Biochemist: The target is a DUF1573 domain-containing protein from Sphingobacteriaceae, possibly just one domain of it: MKNIILIITFFTILSQQFPTLEFDKKIYDFKKIKPNTTVTATFKLTNKSNKVPLIIYSVSTTCGCTTAKAPKIIKPSQSDFIIIKFDSRGYNGLINKDIVVITNTKNEYDKLTIKGNVSN

The starting minibinder is: DNEFHMGDTKEQAIKRMQIKIEGIAKMIKETKDEEDRKILLEAAEKVMIEFGKIMQKLFEEEQQ

Backbone model:
Amino acid sequence: MKNIILIITFFTILSQQFPTLEFDKKIYDFKKIKPNTTVTATFKLTNKSNKVPLIIYSVSTTCGCTTAKAPKIIKPSQSDFIIIKFDSRGYNGLINKDIVVITNTKNEYDKLTIKGNVSN
Amino acid sequence: DNEFHMGDTKEQAIKRMQIKIEGIAKMIKETKDEEDRKILLEAAEKVMIEFGKIMQKLFEEEQQ
């Protein structure tokens, strides 16, 4: 009885599994961005695990100029998208904006980046 | 397997956990699909276990 409980507990601890998240890219360069416009970057995410669902707890940006839309769950072996929009109002010149994606992966988070140059 | 990730400060670990707790709570509240809700509830249990381990480790560091 006691040894069986220890074995089950041990297997539960060892079977704690993390999904693996693959991005098609982590940097998107818009290159030239016209002033006073909104530009969109799409990042493809694939859950490479065939067992464990991927949970996206948060997609955060550093400013209100950038918004993100993301799925909550990516089921095993499925793909989905994070969509990032950047509003160039009030910007001139080079931009480099980081987006932090917090997940149930073992490394916990990934950094995505959008880049560009706001110019006429 | 360590619940802390290499390079984390205490503040970073707590902040990320706070984000996970708030994020999973919001997702459960917004999700109607029963299968998806089950997935999220199981994830919430894991987050709360992880939180307990982090808090225990921080408490032990204060008691040394």

Structural biologist: Every structure and effect we discuss is a model's prediction, plausible but not verified by measurement.

Biochemist: The first round combines D1Y, R16Q and I39Q in the binder. What do the old residues touch?

Structural biologist: D1 has no lasting contact. R16, on the first helix, lies against target I102, E108 and Y109 and forms a salt bridge with E108. I39, on the second, meets target P53 and I73. The predicted effect is strongly negative, and the model cannot place the variant reliably. Losing a charge pair and a hydrophobic contact could both hurt, but their shares are inseparable.

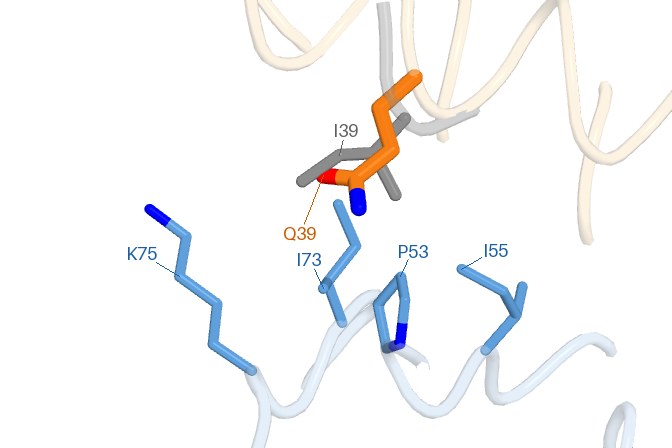
I39Q near target P53, I55, I73 and K75, with the variant overlaid on the earlier pose, the old side chain gray, the new one orange and target residues blue. Dashes in these pictures mark polar contacts in a single prediction; the description keeps to bonds found in a majority of the models.

Biochemist: What about K20L?

Structural biologist: Binder K20 lies along target Y57, I102 and E108, pairing its charge with E108. This change has a large negative predicted effect, with no dependable binding pose. Leucine keeps hydrocarbon bulk but lacks lysine's reach and charge, which probably matter here.

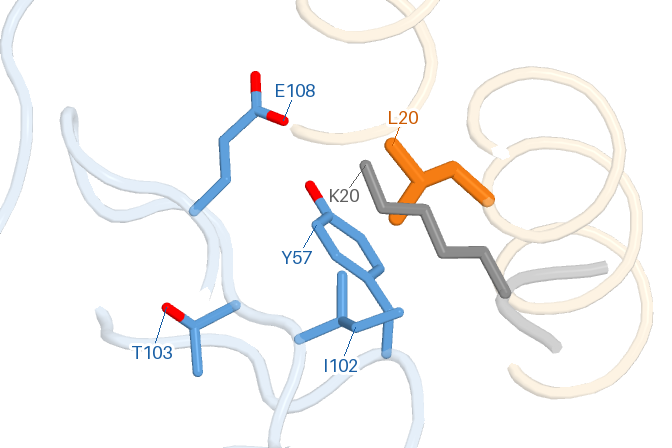
K20L with target Y57, I102, T103 and E108.

Biochemist: And K20T, at the same position?

Structural biologist: Against the incumbent, still the starting design, the predicted effect is negative. Threonine touches target Y57 but loses I102 and E108, and binder A43 loses target I55. Again, the missing long, positive side chain is the likely cause.

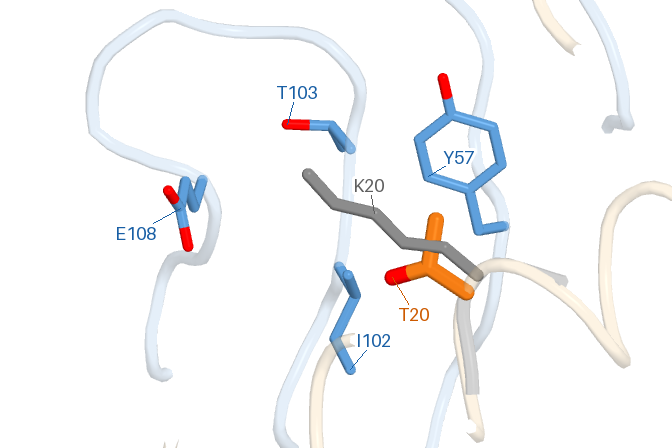
K20T beside target Y57, I102, T103 and E108.

Biochemist: Next come I19N, L40Q and V47Y together.

Structural biologist: Binder I19 rests on target I102, L40 on I55 and I73, and V47 on Y57. The prediction is strongly negative, and the binder's placement becomes uncertain. Polar amides may suit these hydrophobic contacts poorly, and tyrosine may crowd its neighbor, but no change is isolated.

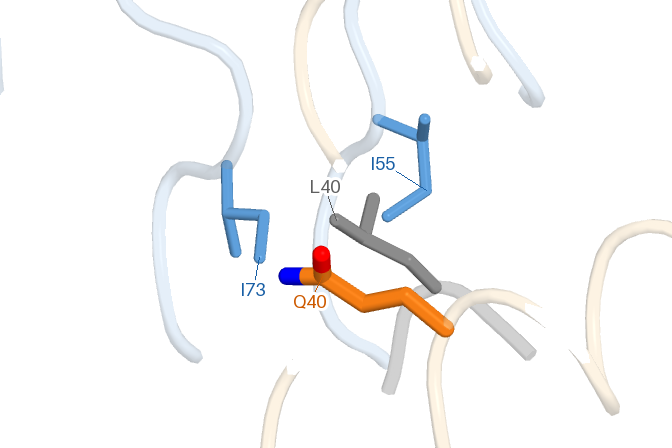
L40Q near target I55 and I73, with the variant overlaid on the earlier pose.

Biochemist: How does I39F fare?

Structural biologist: It replaces the isoleucine touching target P53 and I73, and the predicted effect is large and negative. Phenylalanine keeps P53 but loses I73, and a new salt bridge from binder E30 to target K72 does not compensate. Shape seems to matter here as well as hydrophobicity.

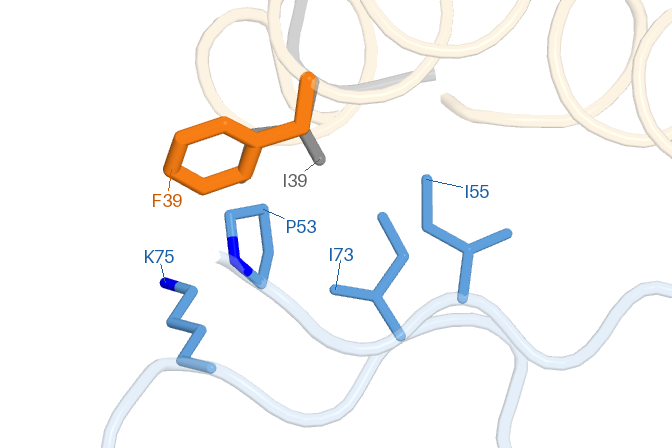
I39F among target P53, I55, I73 and K75.

Biochemist: What does H5L do, in the binder's N-terminal loop?

Structural biologist: H5 sits against target N107. The predicted effect is positive, so this becomes the incumbent. Leucine lies instead on target V100 and I102, hydrophobic strand residues that plausibly suit it better. Binder N2 also gains hydrogen bonds to target S60 and contact with T62, suggesting that the loop settles onto the target.

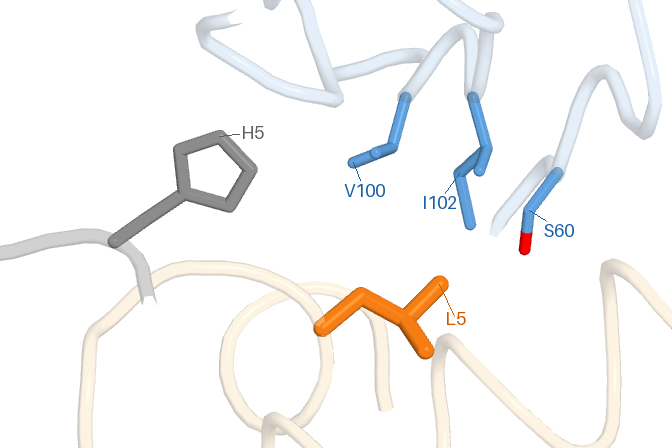
H5L with target S60, V100 and I102, the old binder overlaid on the new pose.

Biochemist: With L5 carried forward, what about R16K?

Structural biologist: Binder R16 now pairs with target E108 and leans on Y109. The predicted effect comes out negative. Lysine preserves both interactions, but binder N2 loses target S60 and T62. Arginine's broader head may help position the loop, though the local contacts do not explain the result.

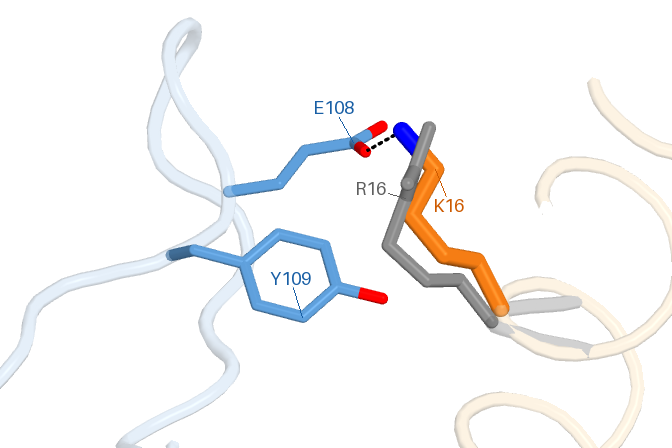
R16K with target E108 and Y109, the old binder overlaid on the new pose.

Biochemist: And F4Y?

Structural biologist: Binder F4 makes no persistent contact, and the predicted effect is about neutral. Tyrosine only grazes target S60, while binder N2 loses T62. The added hydroxyl apparently offers little, so F4 stays.

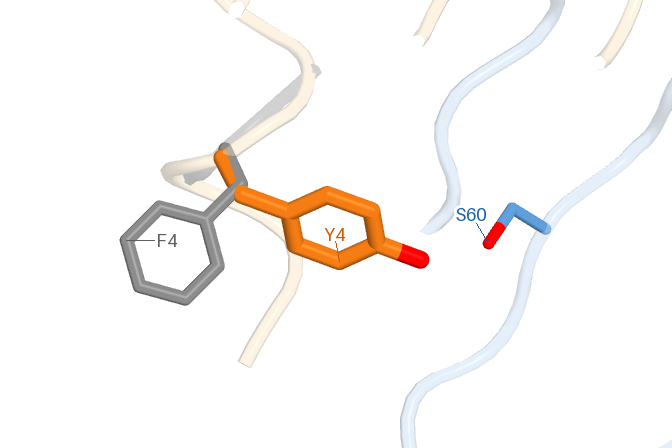
F4Y near target S60.

Biochemist: What happens with I24F on the first helix?

Structural biologist: Binder I24 nestles against target Y57. Here the predicted effect is sharply negative. Phenylalanine hardly reaches Y57, so the larger, rigid ring probably cannot fit where the branched side chain does.

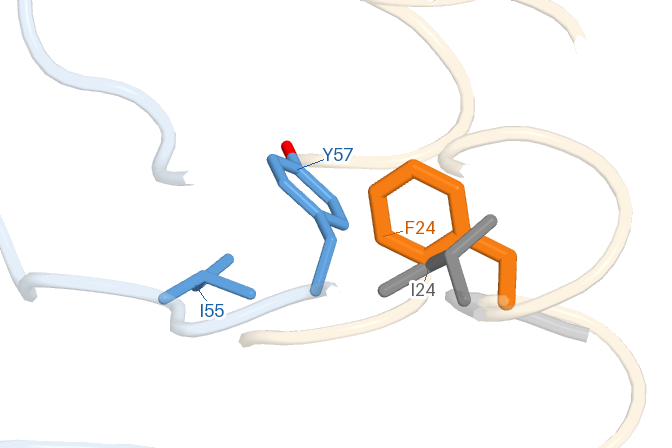
I24F beside target I55 and Y57.

Biochemist: The next round makes D36T, A43I and K46N on the second helix.

Structural biologist: Binder D36 touches target I73 and forms a salt bridge with K75, A43 meets target I55, and K46 skims target Q16. Together they have a negative predicted effect. T36 loses the bridge, I43 keeps I55, and N46 brushes target Q16 and Q17. Binder M27 and V47 lose target Y57, and I39 loses I73, despite some new contacts elsewhere. Lost charge or added bulk could be shifting the helices.

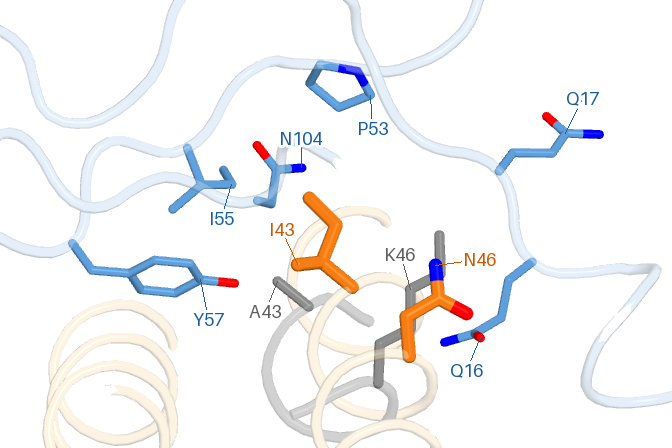
A43I and K46N with target Q16, Q17, P53, I55, Y57 and N104.

Biochemist: What about N2L, M17A and K53Q together?

Structural biologist: Binder N2 hydrogen-bonds to target S60 and the D98 backbone, and touches T62 and V100. Binder M17 and K53 have no stable contacts. The prediction is positive, and all three changes enter the incumbent. L2 trades the hydrogen bonds for broad packing across target S60, T61, T62, D98, I99 and V100, while A17 and Q53 stay off the interface. Leucine's packing is the likeliest explanation, but it is not tested alone.

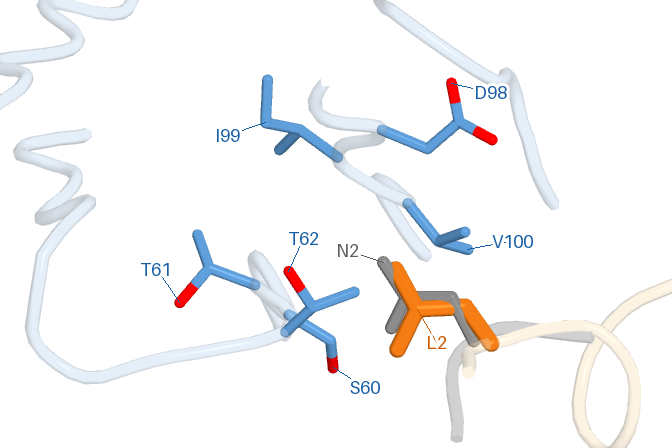
N2L with target S60, T61, T62, D98, I99 and V100.

Biochemist: From that incumbent, how does M27Q do?

Structural biologist: Binder M27 lies against target Y57 and K72. The predicted effect is essentially nil. Glutamine keeps K72 and exchanges the Y57 contact for a hydrogen bond to the target's I56 backbone, apparently an even trade. M27 remains.

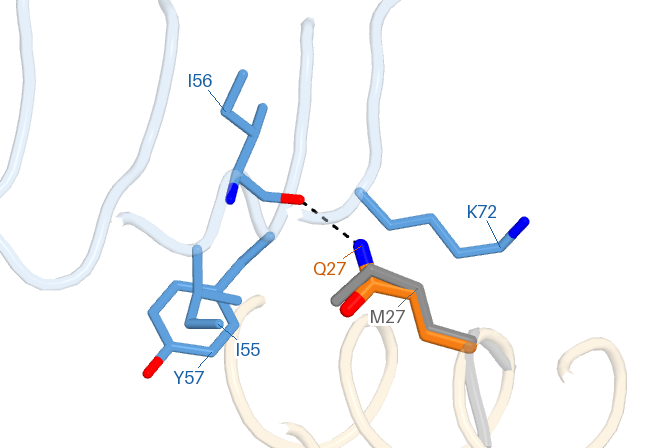
M27Q among target I55, I56, Y57 and K72.

Biochemist: And A13K?

Structural biologist: Binder A13 has no regular partner on the target. This change is predicted to be roughly neutral and is not kept. Lysine finds no partner either, and small contact shifts around binder L2, L5 and R16 seem to balance out.

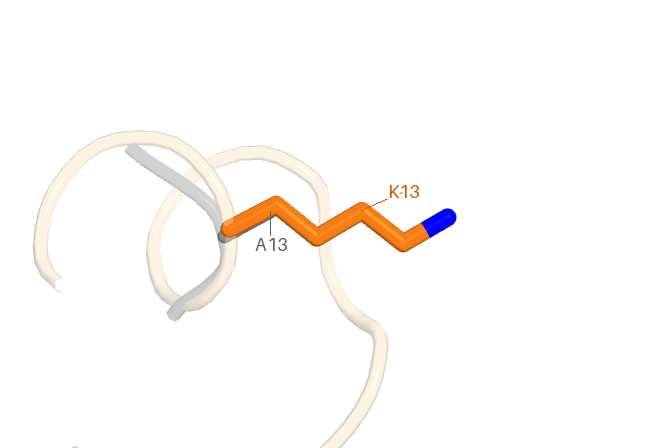
A13K, with no target residue close enough to draw.

Biochemist: What does G23S bring?

Structural biologist: Binder G23 is only in glancing contact with target Y57. The predicted effect is negligible, so glycine stays. Serine packs against Y57 and hydrogen-bonds to its backbone, while binder R16 loses some packing on target E108. Burying a hydroxyl may cost about what its bond returns.

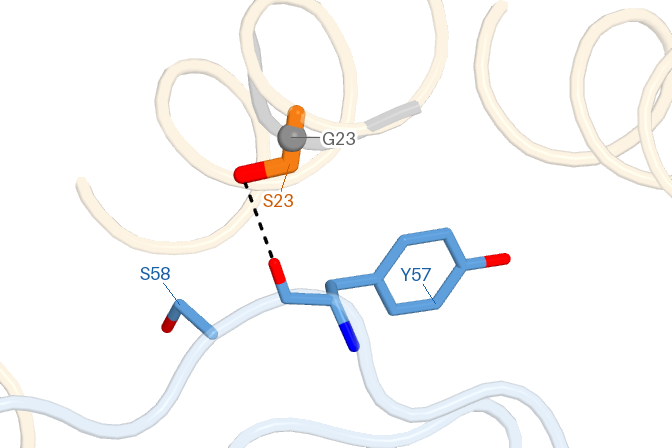
G23S beside target Y57 and S58.

Biochemist: How about I24V?

Structural biologist: Binder I24 still contacts target Y57, and the predicted effect of shortening it is close to neutral. Valine keeps that contact, which suggests that a compact branched side chain suffices where phenylalanine fits poorly. The incumbent retains isoleucine.

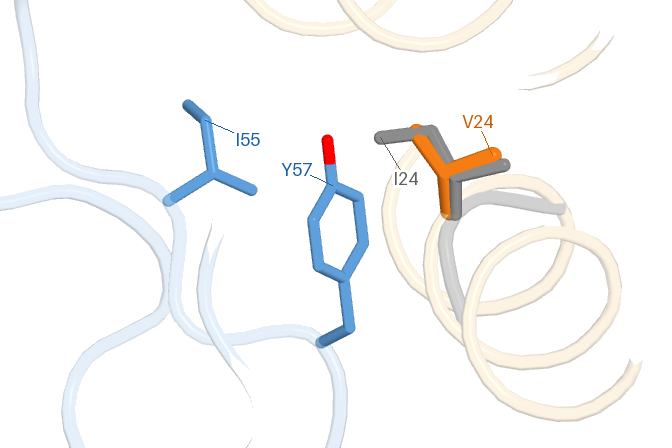
I24V beside target I55 and Y57.

Biochemist: And K20N?

Structural biologist: In the incumbent, K20 packs against target Y57 and I102 and pairs with E108. The predicted effect is heavily negative. Asparagine keeps only Y57, although binder M27 gains target I55. Like leucine and threonine, it is shorter and uncharged, so reach, charge or both appear necessary.

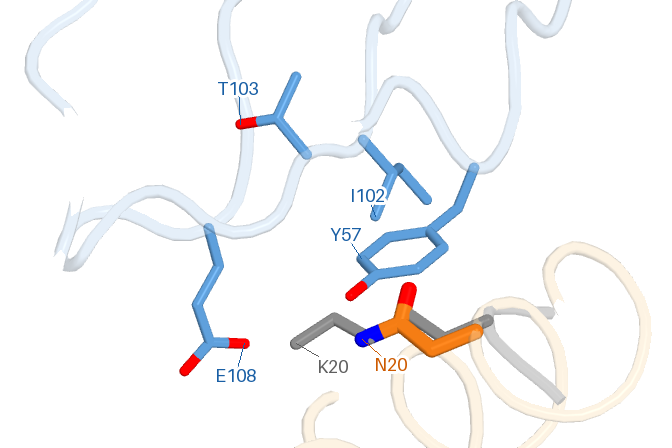
K20N with target Y57, I102, T103 and E108.

Biochemist: Which design is best overall?

Structural biologist: The one carrying N2L, H5L, M17A and K53Q, which is predicted to improve on the start and has a confidently modelled interface: DLEFLMGDTKEQAIKRAQIKIEGIAKMIKETKDEEDRKILLEAAEKVMIEFGQIMQKLFEEEQQ

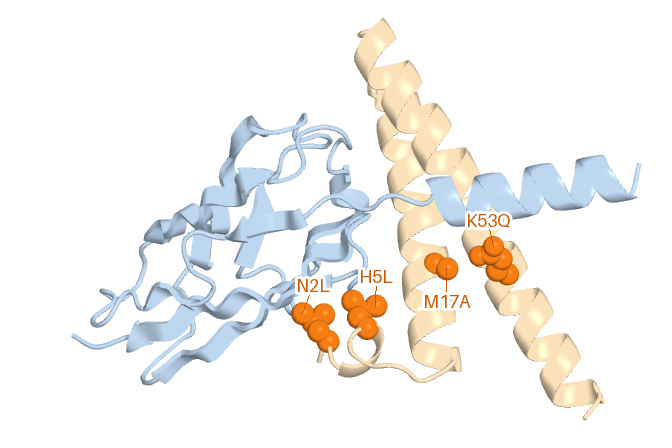
The whole final complex, with the target pale blue, the binder pale orange and side chains that differ from the start as orange spheres.

Biochemist: So what does this target want from a binder?

Structural biologist: The predictions favor an N-terminal loop that lays hydrophobic side chains across the target's strands: leucine at binder position 5 on target V100 and I102, and probably leucine at 2, spanning the S60 and V100 region. Binder M6 adds packing on target V100, Y109 and K111.

On the first helix, they favor arginine at 16 and lysine at 20, both paired with target E108, and isoleucine or valine at 24 against Y57. On the second, they favor isoleucine at 39 against target P53 and I73. Hydrophobic I19, L40 and V47, small A43, and acidic D36 facing target K75 also look worth keeping, though they are changed only in groups.

The predictions argue against shorter, uncharged residues at binder position 20, lysine at 16, and phenylalanine at 24 or 39. Positions 4, 13, 23 and 27 tolerate the changes tried, but an extra hydrogen bond at 23 or 27 brings no predicted gain in binding.